Side-chain changes in a minibinder against a Streptomyces peptidase inhibitor

The starting design is a 75-residue minibinder that lays one of its strands alongside a strand of its target, a peptidase inhibitor from Streptomyces. All structures and changes in binding described here are computed predictions, not measurements.

Target sequence: MLKKIKRTAVALALATGTLAATVATAQAGELGARQGDYAGCKLGYVCMYQNEADWKAGQPSHRWYEYGAHNVNNQYGTKWVFNNQHSGAKARLCFGYNGANCTGLIINSYTVGVADITPINSIKLYQ

Starting design: MKFELISDDPNLKLTETKISDNTIKIETSEGNSFEVTQSEDGNRFIIKPDKESLTLVADYQEDGTLKIEVPSSEQ

Folding the sequences together gives this model.
């Protein structure tokens, strides 16, 4: 437990707003530390893992590099999709093949989406 | 974890609940939810929506804040 992660709520309230504004803390994260190979996924790739154990072991079952839609066949249950593309690039879960009906979860660079892939038939890489 | 919740719908209410030291749950007044977990090494965020159709934009800011945009109801 070496990381200090704090939510800082500032503000005030007079009225009980439901919107929380978190003032940035002095706890610095290194922005460049997130760029690079990570969890067995090379920089510039999107990788999919069959379960949490595979994510922690850095053992993806699928990886994709080129922009465009990539069909996923015979994938059932919860998967971990890691977008390790360069900043600004996105990965989106599509319910149809070949990027059709591409209305699912959008996963930004350096972020992992954990979702039931059973209804997903393609993953679209784009910017 | 530092994060900022943003909605473009002023009527959408967001409720956050601490699940564990590294995980929070965000619920919307429209019945959607998602969990945000910071990885054990602190270098990644893991987003787990309750539905695959929930669209979220999560972006690391230069100051170390995770900015999470929560969409309004679709028209």
């Amino acid at each position: 437990m070496l990381k200090k992660i704090k939510r800082t709520a500032v503000a005030l309230a007079l009225a009980t707003g439901t919107l929380a504004a978190t003032v940035a803390t002095a706890q610095a994260g290194e922005l460049g530390a997130r760029q690079g190979d990570y969890a067995g996924c090379k920089l510039g790739y999107v990788c999919m893992y069959q379960n949490e154990a595979d994510w922690k072991a850095g053992q993806p079952s699928h990886r994709w590099y080129e922009y465009g839609a990539h069909n996923v066949n015979n994938q059932y249950g919860t998967k971990w999709v890691f977008n390790n593309q360069h900043s600004g690039a996105k990965a989106r879960l599509c319910f149809g093949y070949n990027g059709a009906n591409c209305t699912g979860l959008i996963i930004n660079s350096y972020t992992v989406g954990v979702a039931d892939i059973t209804p997903i038939n393609s993953i679209k890489l784009y910017q | 974890m530092k994060f900022e919740l943003i909605s473009d719908d002023p009527n959408l209410k967001l409720t956050e609940t601490k699940i564990s030291d590294n995980t929070i749950k965000i619920e919307t007044s429209e019945g959607n939810s998602f969990e945000v977990t910071q990885s054990e090494d602190g270098n990644r965020f893991i987003i787990k929506p309750d539905k695959e159709s929930l669209t979220l934009v999560a972006d690391y800011q230069e100051d170390g804040t995770l900015k999470i945009e929560v969409p309004s109801s679709e028209q």

The binder's fifth strand pairs through backbone hydrogen bonds from Phe45 and Ile47 to target Val112 and Val114. In the preceding loop, binder Asp41 and Arg44 meet target Tyr38, while the following loop reaches target Phe95 and Leu105. The sixth strand runs past target Asn108 and Arg34. Each step makes one change to the working design, the best variant so far.

The first step, K13T, replaces a loop lysine that has no stable contact with the target. The change is predicted to be neutral and is not kept. Thr13 makes no lasting contact either, which probably explains the indifference.

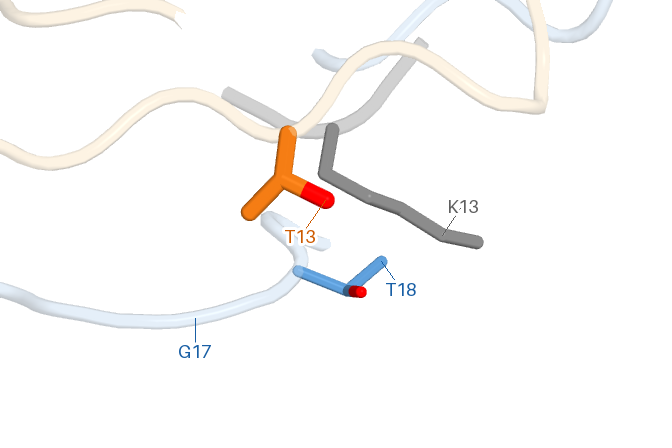
K13T is shown with the old side chain in gray, the new one in orange, and target Gly17 and Thr18 in blue. Dashes in these pictures mark polar contacts in a single prediction; some don't hold up in repeat predictions, and the text doesn't count them.

Y60P removes a sixth-strand tyrosine that rests against target Arg34. The variant scores above the starting design and becomes the working design. Pro60 lies against target Thr111, where its compact ring may fit better than tyrosine does beside Arg34. Other gains could contribute: binder Glu4 forms a salt bridge with target Lys6, and binder Ser53 meets target Phe95.

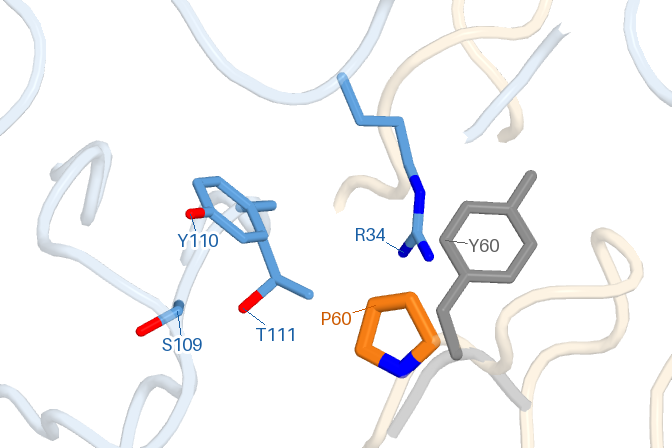
Y60P is shown with target Arg34, Tyr110 and Thr111, the old binder overlaid on the new pose.

E52N alters a loop glutamate that touches target Phe95 and Pro119, shares a backbone hydrogen bond with Leu105 and lies close to Asp116. It is predicted to strengthen binding and is carried forward. Asn52 keeps the Phe95 and Leu105 contacts and hydrogen-bonds to the backbone of Asp116, although binder Glu4 loses its salt bridge. The neutral amide probably helps by replacing repulsion between negative charges with a favorable polar contact.

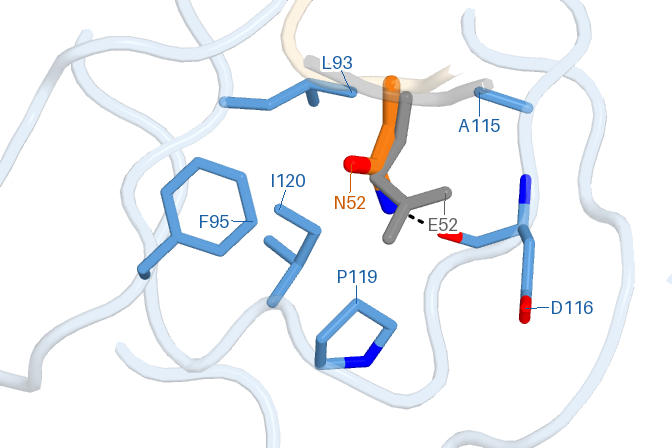
E52N is shown among target Phe95, Asp116 and Pro119.

I47N changes a fifth-strand isoleucine whose backbone pairs with target Val112 and Val114. The result is a much poorer predicted binder and is set aside. Asn47 preserves these hydrogen bonds, but the binder moves. A hydrophobic, beta-branched residue likely supports the strand better than asparagine does.

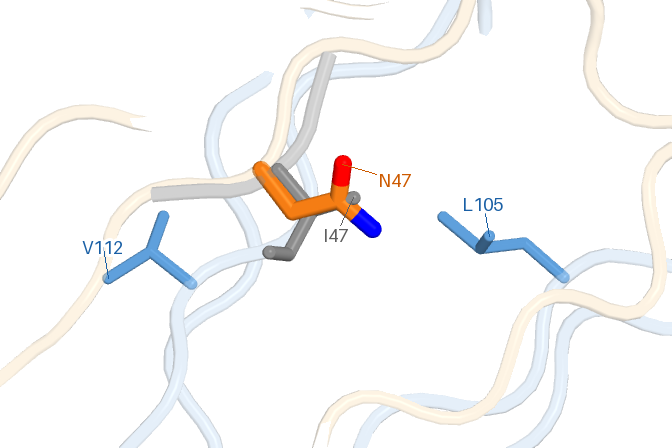
I47N is shown beside target Leu105 and Val112.

In the first strand, L5E replaces a leucine that grazes target Ile5, Lys6 and Arg7. It scores far below the working design. Glu5 has no stable target contact, the pose changes, and binder Pro60 leaves target Thr111. The charge may disturb the packing of the binder itself.

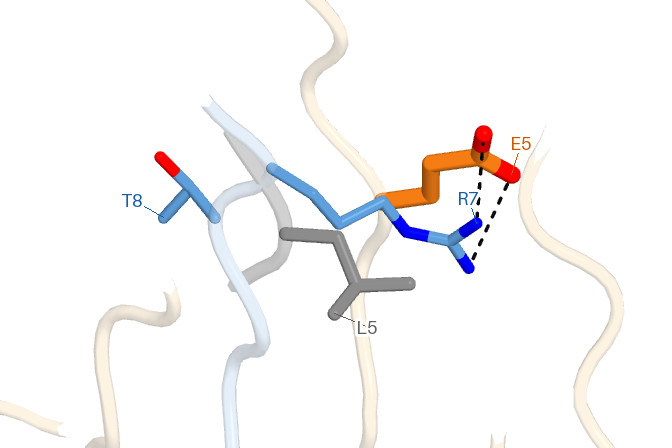
L5E is shown with target Arg7 and Thr8, the old binder overlaid on the new pose.

K48D reverses the charge of a fifth-strand lysine lying against target Val114. This is predicted to weaken binding. Asp48 still touches Val114, though in an altered pose. Aspartate lacks lysine's long aliphatic stem and is less at home in strands, and either could account for the loss.

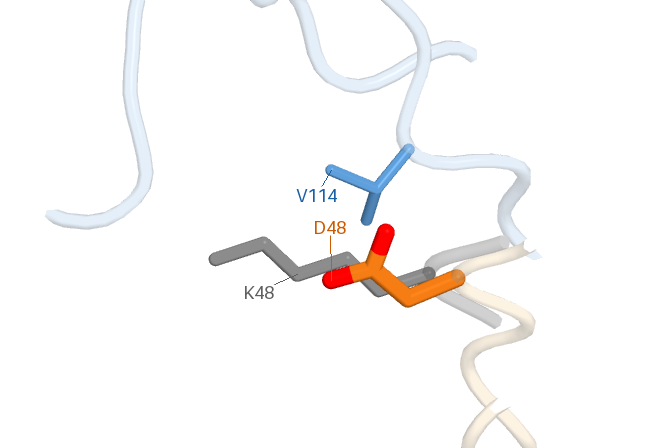
K48D is shown next to target Val114.

I46E puts glutamate in place of an isoleucine that packs against target Trp80 and Val112. The change is predicted to be strongly deleterious. Glu46 hydrogen-bonds to Trp80 and touches Val112 and Val114, but the binder shifts, losing the hydrogen bond from its Asp41 to target Tyr38 and the contact of its Pro60 with target Thr111. The new bond probably cannot repay the cost of placing a carboxylate on a hydrophobic patch.

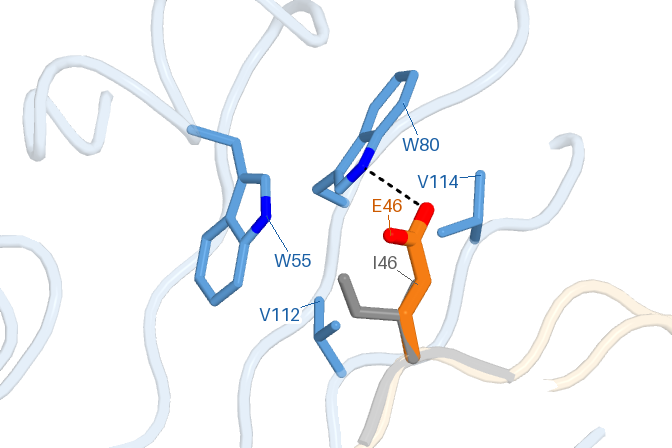
I46E is shown with target Trp55, Trp80, Val112 and Val114.

T55N exchanges a loop threonine that, in the working design, only brushes target Arg92, Thr103 and Gly104. The variant is a poorer predicted binder. Asn55 makes similarly faint contact with target Arg92 and Ile106, so the contacts do not explain the difference.

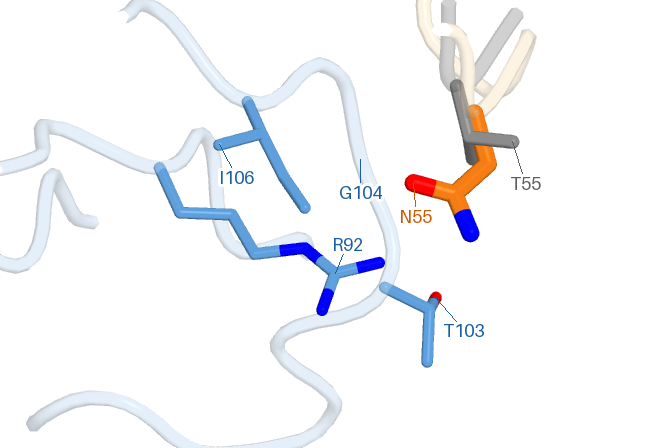
T55N is shown near target Arg92, Thr103, Gly104 and Ile106.

P60E changes the sixth-strand proline, which now rests on target Leu31 and Thr111. It is predicted to weaken binding greatly, and proline stays. In a shifted pose, Glu60 forms a salt bridge with target Arg34, and binder Asp59 hydrogen-bonds to target Asn108. Both tyrosine and glutamate engage Arg34 and score below proline, suggesting that the fit against Thr111, or proline's restricted backbone, matters more.

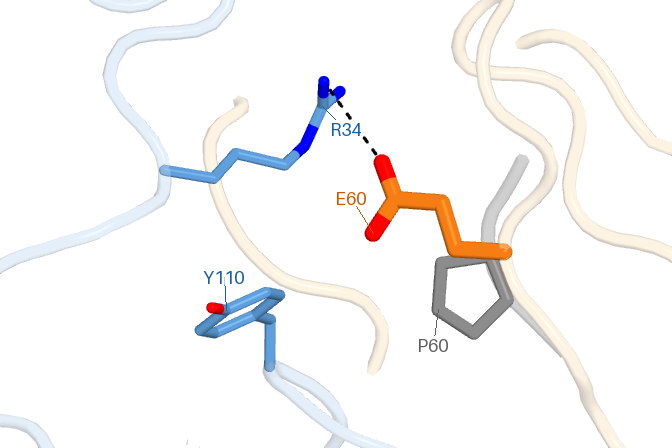
P60E is shown with target Arg34 and Tyr110, the old binder overlaid on the new pose.

Q61M replaces the neighboring glutamine, which lightly touches target Leu31. The variant scores below the working design. Met61 only skims target Leu31 and Arg34, while binder Glu4 regains its salt bridge with target Lys6 and binder Pro10 meets target Lys3. These contacts offer no clear reason for the decline.

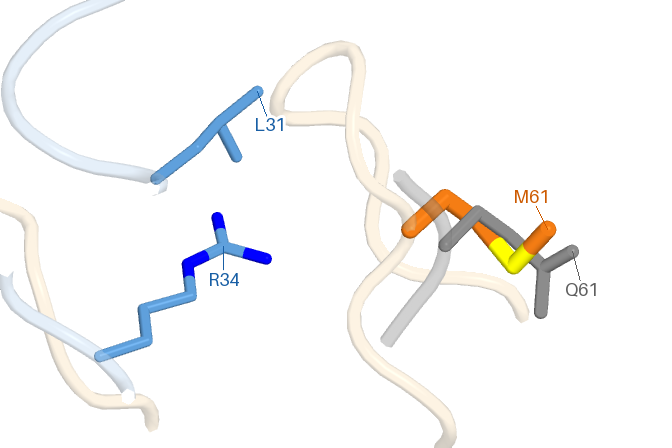
Q61M is shown beside target Leu31 and Arg34.

L5Y substitutes an aromatic ring for the first-strand leucine that grazes target Ile5, Lys6 and Arg7. The change is predicted to be deleterious. Tyr5 finds no lasting partner on the target, and the binder moves. Since glutamate also loses here, leucine's size and nonpolar character may both suit the binder's fold.

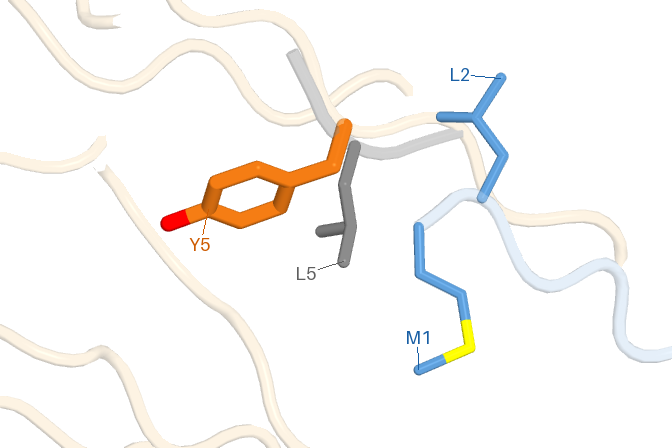
L5Y is shown with target Met1 and Leu2, the old binder overlaid on the new pose.

A58H enlarges a sixth-strand alanine whose backbone hydrogen-bonds to target Asn108. It scores far below the working design. His58 keeps that bond, adds one to the Asn108 backbone and packs against target Asn108 and Thr111, but the pose shifts and binder Pro60 loses Thr111. The larger side chain appears to displace a more favorable arrangement.

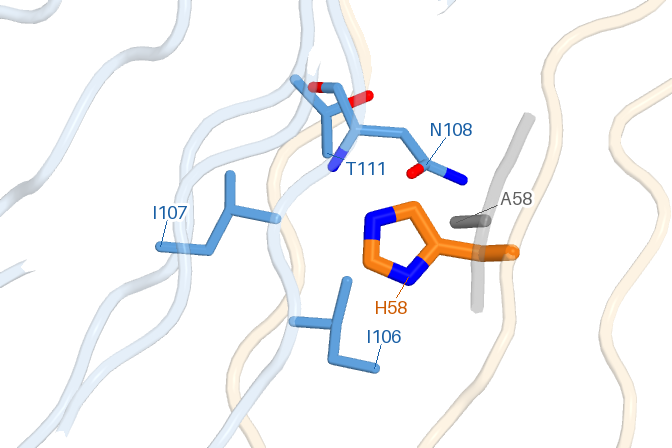
A58H is shown among target Ile106, Ile107, Asn108 and Thr111.

Q38L alters a fourth-strand glutamine with no persistent target contact. It is predicted to weaken binding. Leu38 also makes none, yet the binder sits differently, so the effect is presumably indirect.

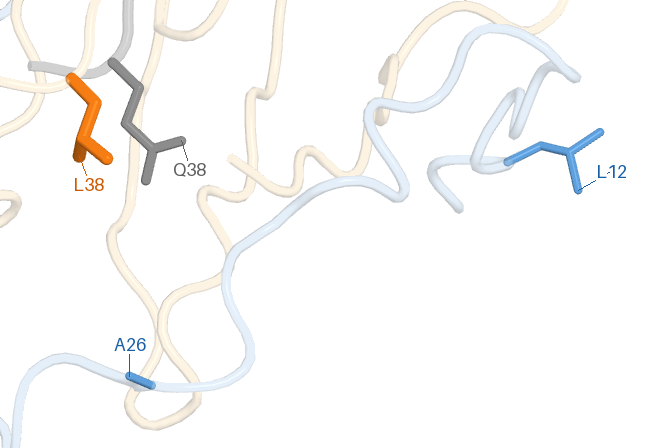
Q38L is shown with target Leu12 and Ala26.

F3N removes a first-strand phenylalanine in marginal contact with target Thr8, Ala9 and Val10. The variant is a far poorer predicted binder. Asn3 brushes target Val10 and Ala11, and in the rearranged complex binder Ile24 meets target Leu12, while binder Gln38 and Phe45 meet target Leu14. Losing the aromatic ring may loosen the binder's core, at a cost these contacts do not offset.

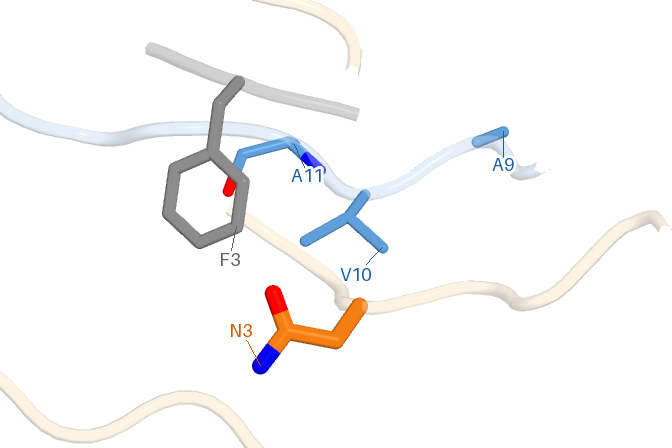
F3N is shown with target Ala9, Val10 and Ala11, the old binder overlaid on the new pose.

N43K changes a loop asparagine that sits against target Ala28 and Tyr38. It is predicted to be beneficial and enters the working design. Lys43 retains the Tyr38 contact and, as the pose adjusts, its backbone hydrogen-bonds to target Arg34. Because this bond uses the binder's main chain, the gain may owe more to loop placement than to the added charge.

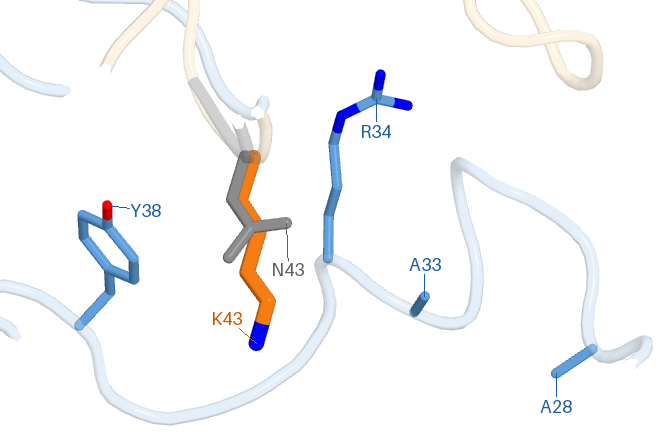
N43K is shown near target Ala28, Ala33, Arg34 and Tyr38.

E62H replaces a loop glutamate that touches target Leu31 and shares a backbone hydrogen bond with target Glu30. The variant scores far below the working design. His62 still touches Leu31, but the bond to Glu30 is gone, which suggests that the loop has lost a useful anchor.

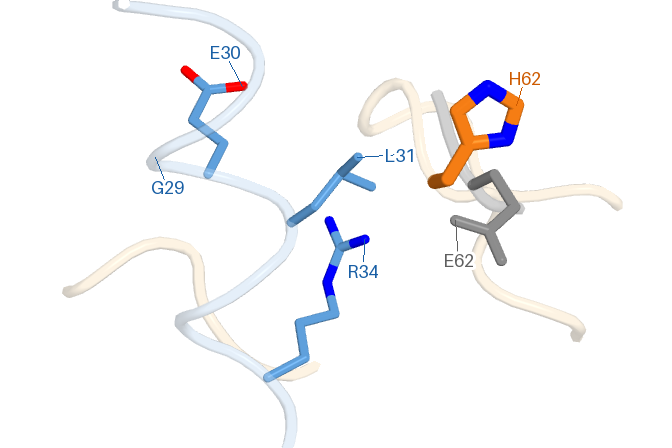
E62H is shown with target Gly29, Glu30, Leu31 and Arg34.

I6V shortens a first-strand isoleucine that just reaches target Lys6. The change is predicted to be strongly deleterious. Val6 has no stable target contact, and the binder is repositioned. The loss of so faint a contact does not readily explain so large an effect.

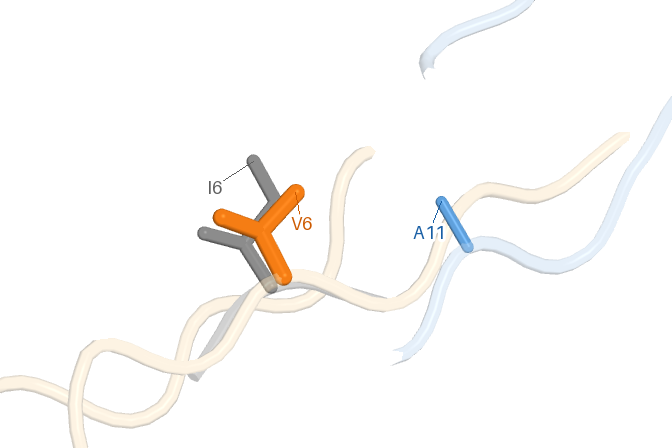
I6V is shown with target Ala11, the old binder overlaid on the new pose.

The best design of the series carries Y60P, E52N and N43K. It scores far above the starting design, and its interface is predicted with confidence.

Final design: MKFELISDDPNLKLTETKISDNTIKIETSEGNSFEVTQSEDGKRFIIKPDKNSLTLVADPQEDGTLKIEVPSSEQ

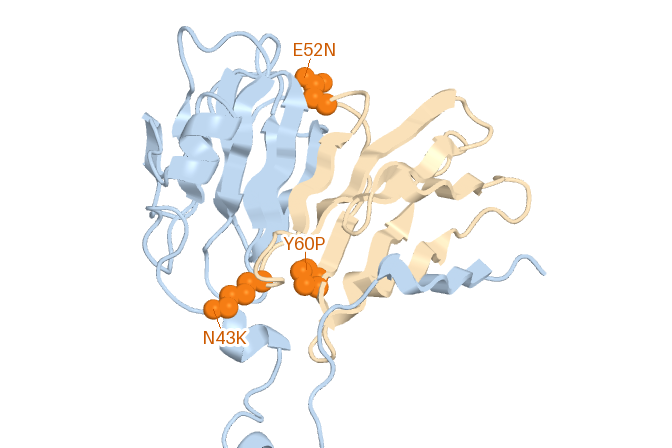
The whole final complex is shown with the target in pale blue, the binder in pale orange, and side chains that differ from the start as orange spheres.

Against this target, the predictions favor a binder strand paired with target Val112 and Val114 through the backbones of Phe45 and Ile47. That strand does best with hydrophobic Ile46 against target Trp80 and Val112, strand-forming Ile47, and the long side chain of Lys48 over target Val114. On one flank, binder Asp41, Lys43 and Arg44 gather around target Tyr38 and Arg34. On the other, a neutral amide at binder position 52 is preferred to an acid beside target Asp116. Compact Ala58 and Pro60 suit the surface at target Asn108 and Thr111, and binder Glu62 maintains a backbone link to target Glu30.

The predictions disfavor acidic or short polar replacements at binder positions 46 to 48, bulk at 58 and histidine at 62. They also favor retaining the binder's hydrophobic Phe3, Leu5 and Ile6, however little these touch the target. An added hydrogen bond or salt bridge, as at positions 46, 58 and 60, brings no predicted benefit when the surrounding fit is lost with it.